# Mutating a minibinder against dethiobiotin synthase

The target was dethiobiotin synthase from Enterobacterales, possibly a single domain of it: MLTRVFVTGTDTAVGKTVVSRALLQALSQNGRTAVGYKPVATESKETPDGLRNQDALILQASSSIEVDYQEVNPYPLAGDVIHACSDTLINYNKMTEGLQLLSTKADTVVVEGCGGWKVMMNDQRFYSDWVIQEQLPVIWWSELN

The starting design was a 63-residue minibinder: MEDNRWYFLQRVITNGKSEYFLYYQDKDGNYWKVDSDSLPIAISALAEFKFGDDDEEEEEEEQ

Folding the sequences together gives this model.
Amino acid sequence: MLTRVFVTGTDTAVGKTVVSRALLQALSQNGRTAVGYKPVATESKETPDGLRNQDALILQASSSIEVDYQEVNPYPLAGDVIHACSDTLINYNKMTEGLQLLSTKADTVVVEGCGGWKVMMNDQRFYSDWVIQEQLPVIWWSELN
Amino acid sequence: MEDNRWYFLQRVITNGKSEYFLYYQDKDGNYWKVDSDSLPIAISALAEFKFGDDDEEEEEEEQ
Repeated sequence: MLTRVFVTGTDTAVGKTVVSRALLQALSQNGRTAVGYKPVATESKETPDGLRNQDALILQASSSIEVDYQEVNPYPLAGDVIHACSDTLINYNKMTEGLQLLSTKADTVVVEGCGGWKVMMNDQRFYSDWVIQEQLPVIWWSELN
Repeated sequence: MEDNRWYFLQRVITNGKSEYFLYYQDKDGNYWKVDSDSLPIAISALAEFKFGDDDEEEEEEEQ
């Protein structure tokens, strides 16, 4: 099945993490080890252990093997606009290295996006550019009312 | 087809009831639609289909 997948969708507050958690659970129930990866996370909260993102914490807890928070989420950002967080230089090579590390630990890595498909990571690049570079299969989540 | 495949998962809410639709295109270009009133079931269908697509050990069944 999927060894790696990127979860994204319409920019809703609850969709991506619900889907990511459901997939992590289904993979575990099918006898595969699975871990969540949220390389970039906005709206992270200060804790005694540093910045923590609630979606990343859910992914960490839903992983079927033990992983460190920093392995799940190397870029916890406090702000709500990634490229406006100018004191944090997001490095695509570091995102790829994190993905490769988790891929050595589990049968499948479920990568959760941040914002929408074309959220800006810096002045010249979108998140989708990294997803295309890594050739990740994509789950597009949407709701129709 | 390359590794960057798309799987569309849609929740449709009608009168407070949810239905989940999974759309995808297989390696031969065929479109598939799976529907369920259960998100875990729809997601499990996605997980199962990947095994069929990655089985390179079978000989061609058409011969």

All structures and effects on binding were computed, not measured.

## The site

The binder's first strand lay alongside target strand V138 to L144, joined to it by backbone hydrogen bonds. The binder's helix covered a neighboring nonpolar patch formed by target L2, A22, L23, L27 and I139.

Each round mutated the incumbent, the best design so far, and was compared with it. Target residues are always marked as such; all others belong to the binder.

## Round 1: L9V+V12W

On the first strand, L9 rested against target V19 and W141, while V12 grazed target L144. The pair was disfavored by the calculation and dropped. W12 lay against target L144, but V9 fell short of target V19, a loss that may have outweighed the gain.

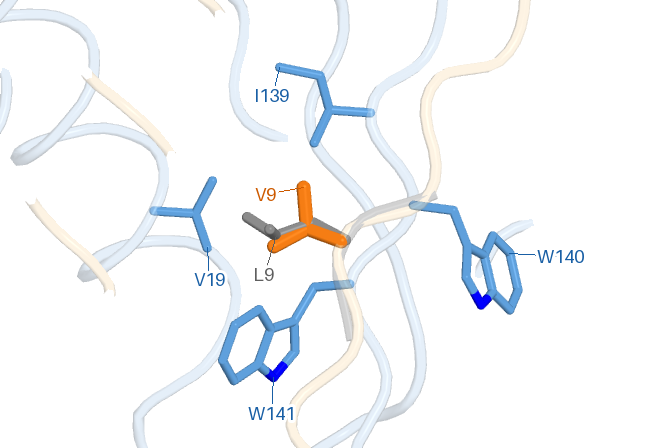
L9V near target V19 and W141, with the old side chain gray, the new one orange and target residues blue. The close-ups each come from a single predicted structure, whose polar contacts are dashed; the text follows the consensus of the predictions, so the two can differ.

## Round 2: K17R+L39F+L46V

K17, on the second strand, had no stable target contact; in the helix, L39 touched target A22 and L46 touched target I139. The set was computed to be unfavorable. R17 stayed free, V46 kept its partner, and F39 spread over target V18, V19, A22 and W141. L9 lost target V19, so the ring may have crowded it out.

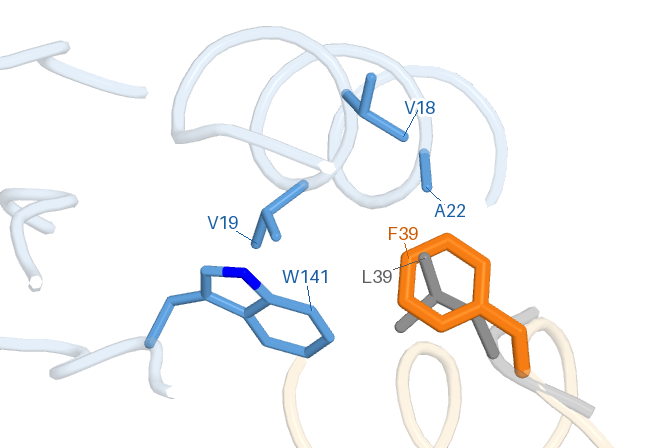
L39F among target V18, V19, A22 and W141.

## Round 3: D3P+K50I

D3, in the opening loop, skimmed target Q135 to P137, and helix residue K50 leaned on target L2. The calculation was essentially neutral, so the starting design stayed. I50 reached target V5 and I139, while P3 made no lasting contact. The effects may have been small or may have cancelled.

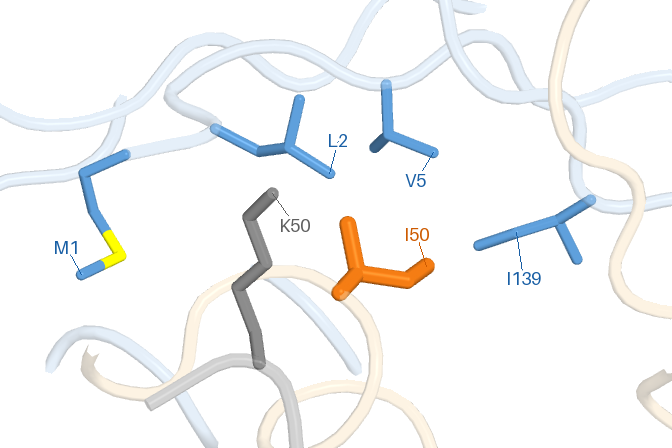
K50I beside target L2, V5 and I139.

## Round 4: R5L+F8N

Loop residue R5 shared a backbone hydrogen bond with target V138, and strand residue F8 lay against target W140. The calculation disfavored the pair. L5 kept the backbone bond, but N8 scarcely reached the tryptophan. Trading an aromatic ring for a small polar group was the likely cost.

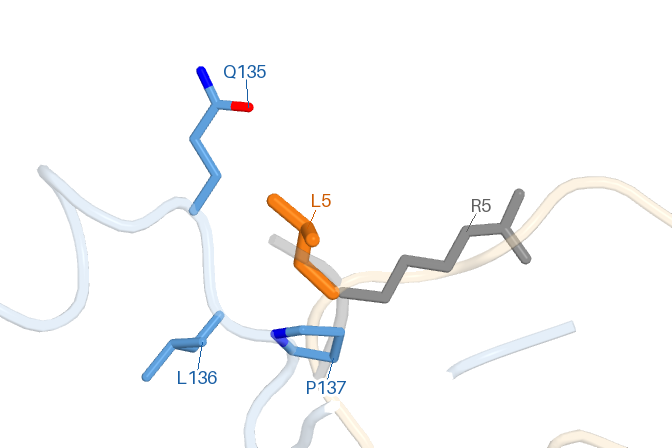
R5L beside target Q135, L136 and P137.

## Round 5: N4L+A47L

Loop residue N4 touched target Q135 and hydrogen-bonded to the backbone of target L136; helix residue A47 met target L27. This pair was favored by the calculation and became the incumbent. L4 settled against target W117, I132 and Q135, and L47 spanned target L23, A26 and L27. Both leucines plausibly buried more nonpolar surface, though their contributions could not be separated.

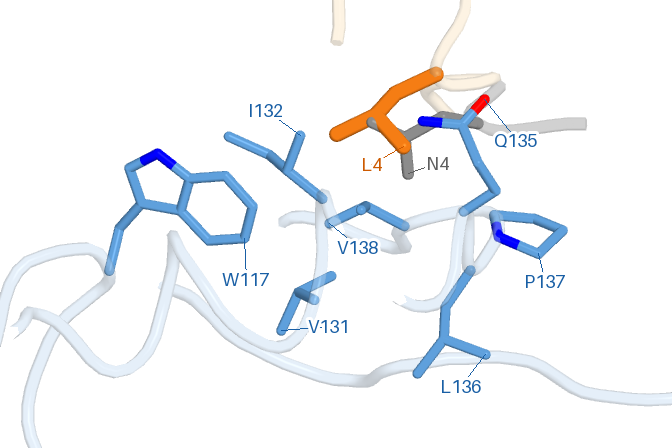
N4L near target W117, I132, Q135 and L136.

## Round 6: S44N+K50I

Neither helix residue held a stable target contact in the new incumbent. The mutations were computed to be favorable and were kept. N44 hydrogen-bonded to target N30, and I50 rested on target L2. Farther along, F51 met target R32, and D54 engaged target M1 and L2, suggesting a better-seated helix.

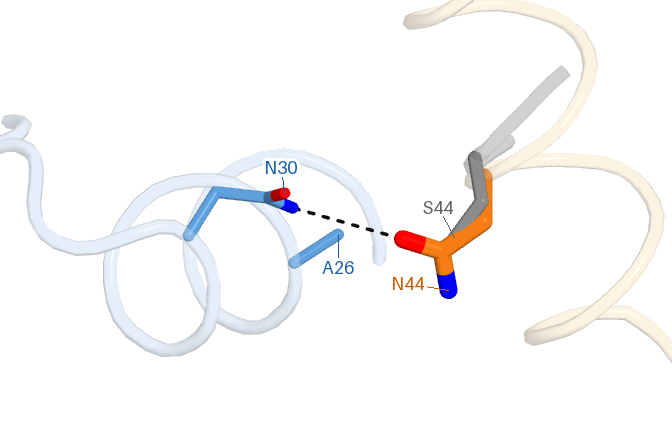
S44N beside target A26 and N30.

## Round 7: W6L+Y7I

On the first strand, W6 contacted target W117, V138 and W140, and Y7 made backbone bonds to the latter two. The calculation disfavored the change. I7 kept those bonds and touched target I139, but L6 retained only target V138, and L4 lost target I132 and Q135. Leucine was probably too small to replace the indole ring.

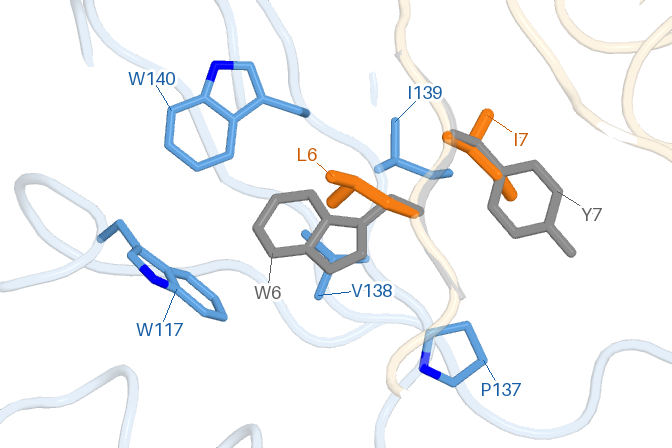
W6L+Y7I with target W117, V138, I139 and W140.

## Round 8: R5M+L47F

R5 lay on target P137 and bonded to the backbone of target V138, while L47 touched target A26 and L27. These mutations were computed to be unfavorable. M5 preserved the arginine's contacts. F47 met target L27 and N30, and the bond from N44 to target N30 disappeared, perhaps displaced by the ring.

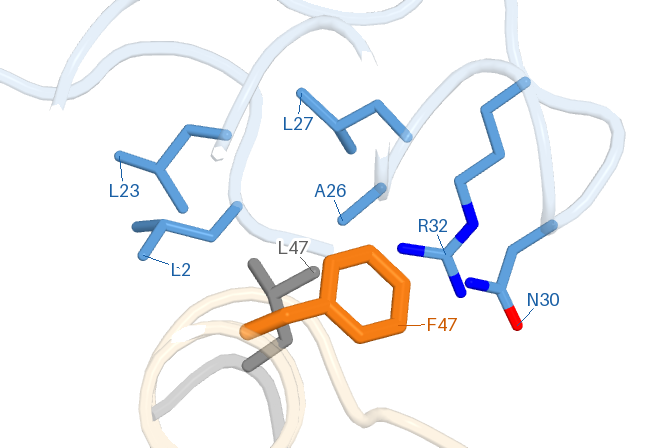
L47F near target A26, L27 and N30.

## Round 9: L4N+V12I+D54E

L4 contacted target W117, I132 and Q135, and V12 touched target L144. Helix residue D54 met target M1 and bonded to the backbone of target L2. The trio was disfavored by the calculation. N4 bonded to the backbone of target V131 and L136 but left target W117 and I132; I12 only grazed its partner; E54 touched target M1 and L2 without the hydrogen bond. The new polar bonds apparently did not repay these losses.

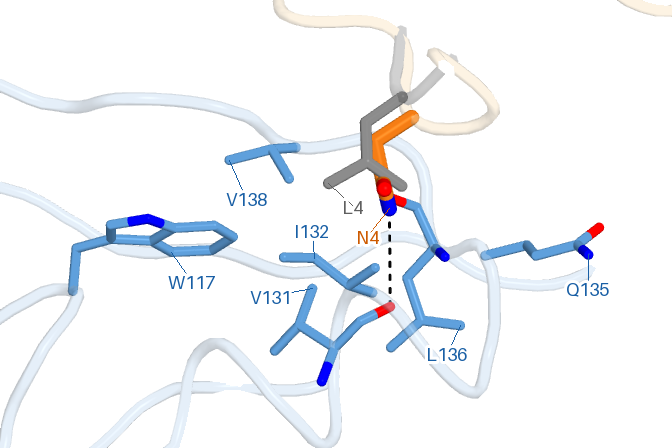
L4N near target W117, V131, I132 and L136.

## Round 10: W6F+R11I+I43M

W6 touched target W117, V138 and W140. Strand residue R11 lay along target W141 and formed a salt bridge with target E143, and helix residue I43 covered target A22 and L23. The calculation strongly disfavored this set. F6 and M43 kept the same partners, whereas I11 touched target V14 and W141 but lost target E143. The missing salt bridge was a likely cause, though not isolated.

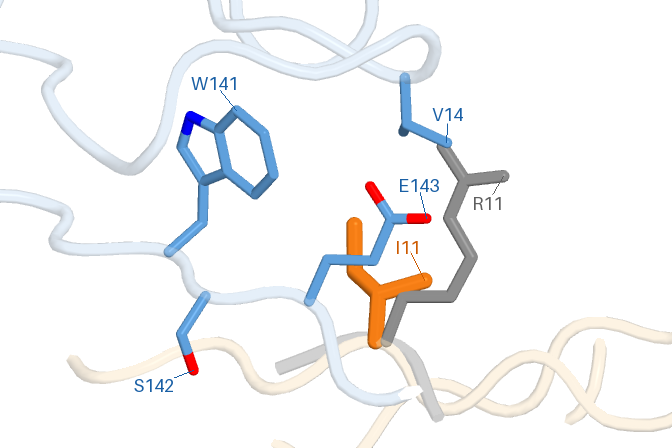
R11I with target V14, W141 and E143.

## Round 11: F8M+L9Y

F8 rested on target W140, and L9 on target V19 and W141. Replacing both was computed to be highly unfavorable. The binder could not be placed reliably, so no contacts were available to explain the result. Tyrosine may have been too bulky for position 9.

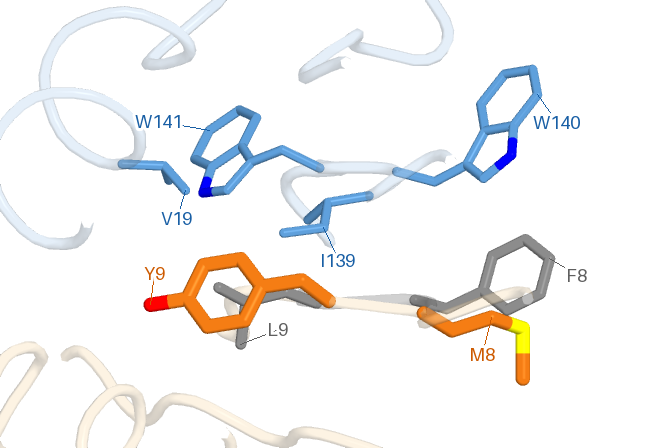
F8M+L9Y with target V19, W140 and W141.

## Round 12: E2R+F51A

Loop residue E2 brushed target Q135, and helix residue F51 contacted target L2 and R32. The calculation favored the pair, which was carried forward. Neither new side chain held a stable contact. Elsewhere, binder M1 reached target I132, and L47 shifted from target A26 to target L23. The contacts offered no clear explanation.

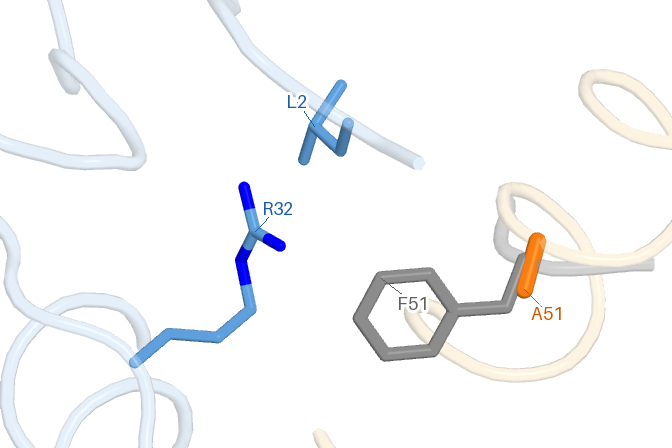
F51A beside target L2 and R32.

## Round 13: M1Q+R11V+I43M

Binder M1 touched target I132, R11 engaged target W141 and E143, and I43 sat on target A22 and L23. The combination was strongly disfavored by the calculation. Q1 came free, and M43 kept its partners. V11 retained the backbone bonds and touched target E143, but lost the salt bridge and target W141. This again implicated the arginine, although I43M accompanied both of its replacements.

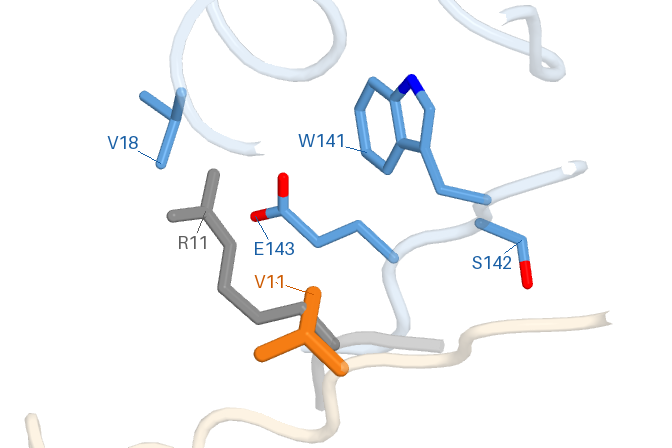
R11V near target W141, S142 and E143.

## Round 14: Q10S+V12R+L47I

Strand residues Q10 and V12 touched target L144, and L47 contacted target L23 and L27. The computed result was about even, leaving the incumbent in place. S10 bonded to target S142, R12 stayed on target L144, and I47 added target L2. However, I13 lost its backbone bond to target L144, and D54 its bond to target L2, possibly offsetting the gains.

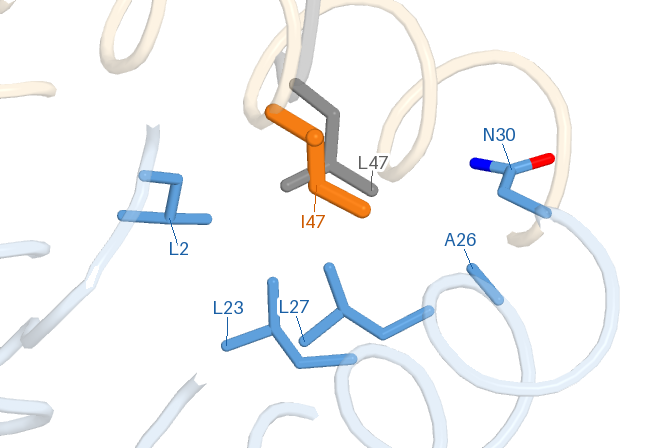
L47I among target L2, L23 and L27.

## Round 15: R5L+L47I+D54L

R5 engaged target P137 and V138, L47 touched target L23 and L27, and D54 bonded to the backbone of target L2. Computed to be favorable, this set became the incumbent. L5 kept the arginine's contacts, I47 added target L2, and L54 lay against target M1 and L2. I50 also gained target P137 and I139, and D55 bonded to the backbone of target M1. A more continuous nonpolar helix face probably helped, but no single mutation could be credited.

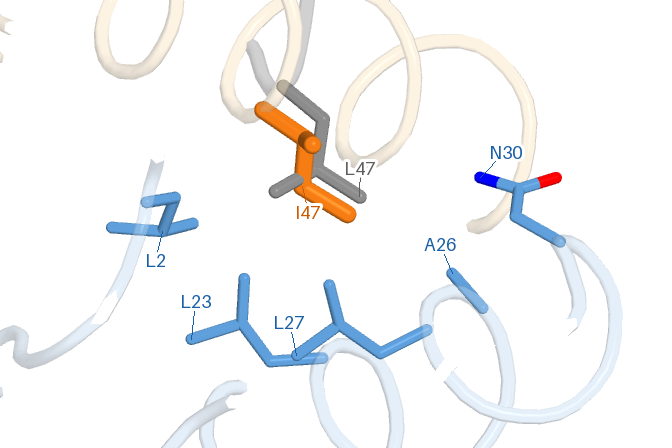
L47I with target L2, L23, A26 and L27.

## Round 16: W6I+D55E

W6 lay against target W117, V138 and W140, and helix residue D55 bonded to the backbone of target M1. The pair was disfavored by the calculation. I6 only skimmed target V138 and W140, and E55 lost the hydrogen bond. Either loss could have mattered.

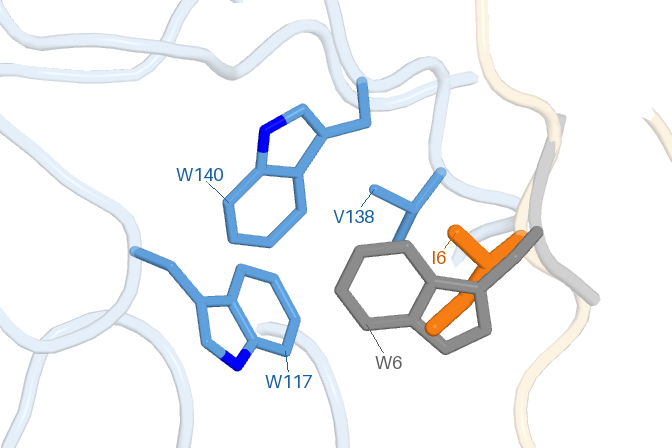
W6I beside target W117, V138 and W140.

## Round 17: W6I+E19V

W6 had the same partners, while E19, on the second strand, had no lasting target contact. The outcome was computed to be unfavorable. I6 held only target V138, and binder V19 stayed off the interface, making the loss of tryptophan's broad ring the likelier cause.

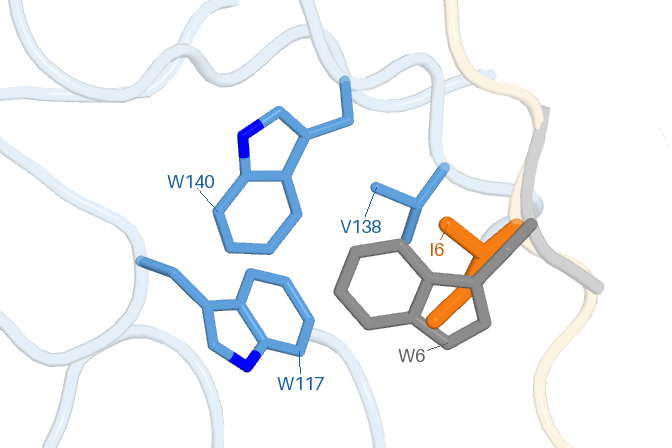
W6I with target W117, V138 and W140.

## Round 18: L9G+A51L

L9 contacted target V19 and W141, and A51 brushed target M1 and L2. The calculation disfavored these mutations. G9 kept the backbone bonds but lost the side-chain contacts, R11 slipped off target W141, and L51 merely grazed target L2. Glycine probably left a gap and loosened the strand.

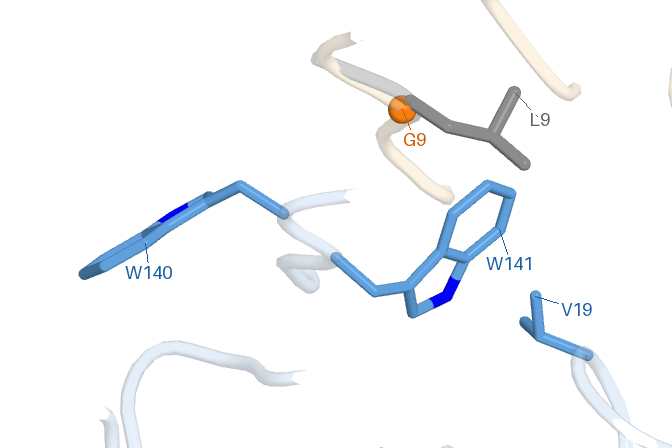
L9G near target V19, W140 and W141.

## The final design

The best design came from round 15 and was strongly favored by the calculation over the start, with a confidently predicted interface. It carried E2R+N4L+R5L+S44N+A47I+K50I+F51A+D54L.

Its sequence was: MRDLLWYFLQRVITNGKSEYFLYYQDKDGNYWKVDSDSLPIAINALIEFIAGDLDEEEEEEEQ

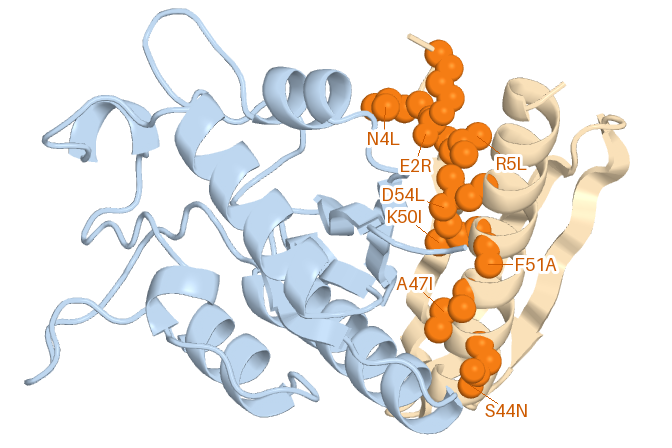
The final complex, with the target pale blue, the binder pale orange and side chains that differ from the start as orange spheres.

## What the predictions favored

The predictions favored a binder strand paired with target V138 to L144, but backbone pairing alone was not enough. The preferred side chains were tryptophan at 6 against target W117 and W140, phenylalanine at 8 on target W140, leucine at 9 reaching target V19 and W141, and arginine at 11 opposite target E143.

Around that strand, they favored aliphatic side chains: leucine at 4 against target W117 and I132, and leucine or isoleucine at 39, 43, 46, 47, 50 and 54 over the nonpolar patch. Asparagine at 44 supplied a polar partner for target N30.

The changes to avoid were smaller side chains at 6, 8 or 9, loss of the charge at 11, a return to asparagine at 4, and aromatic rings at 9, 39 or 47. Methionine at 43 also remained suspect. Because every round combined mutations, these preferences were inferences about predicted binding.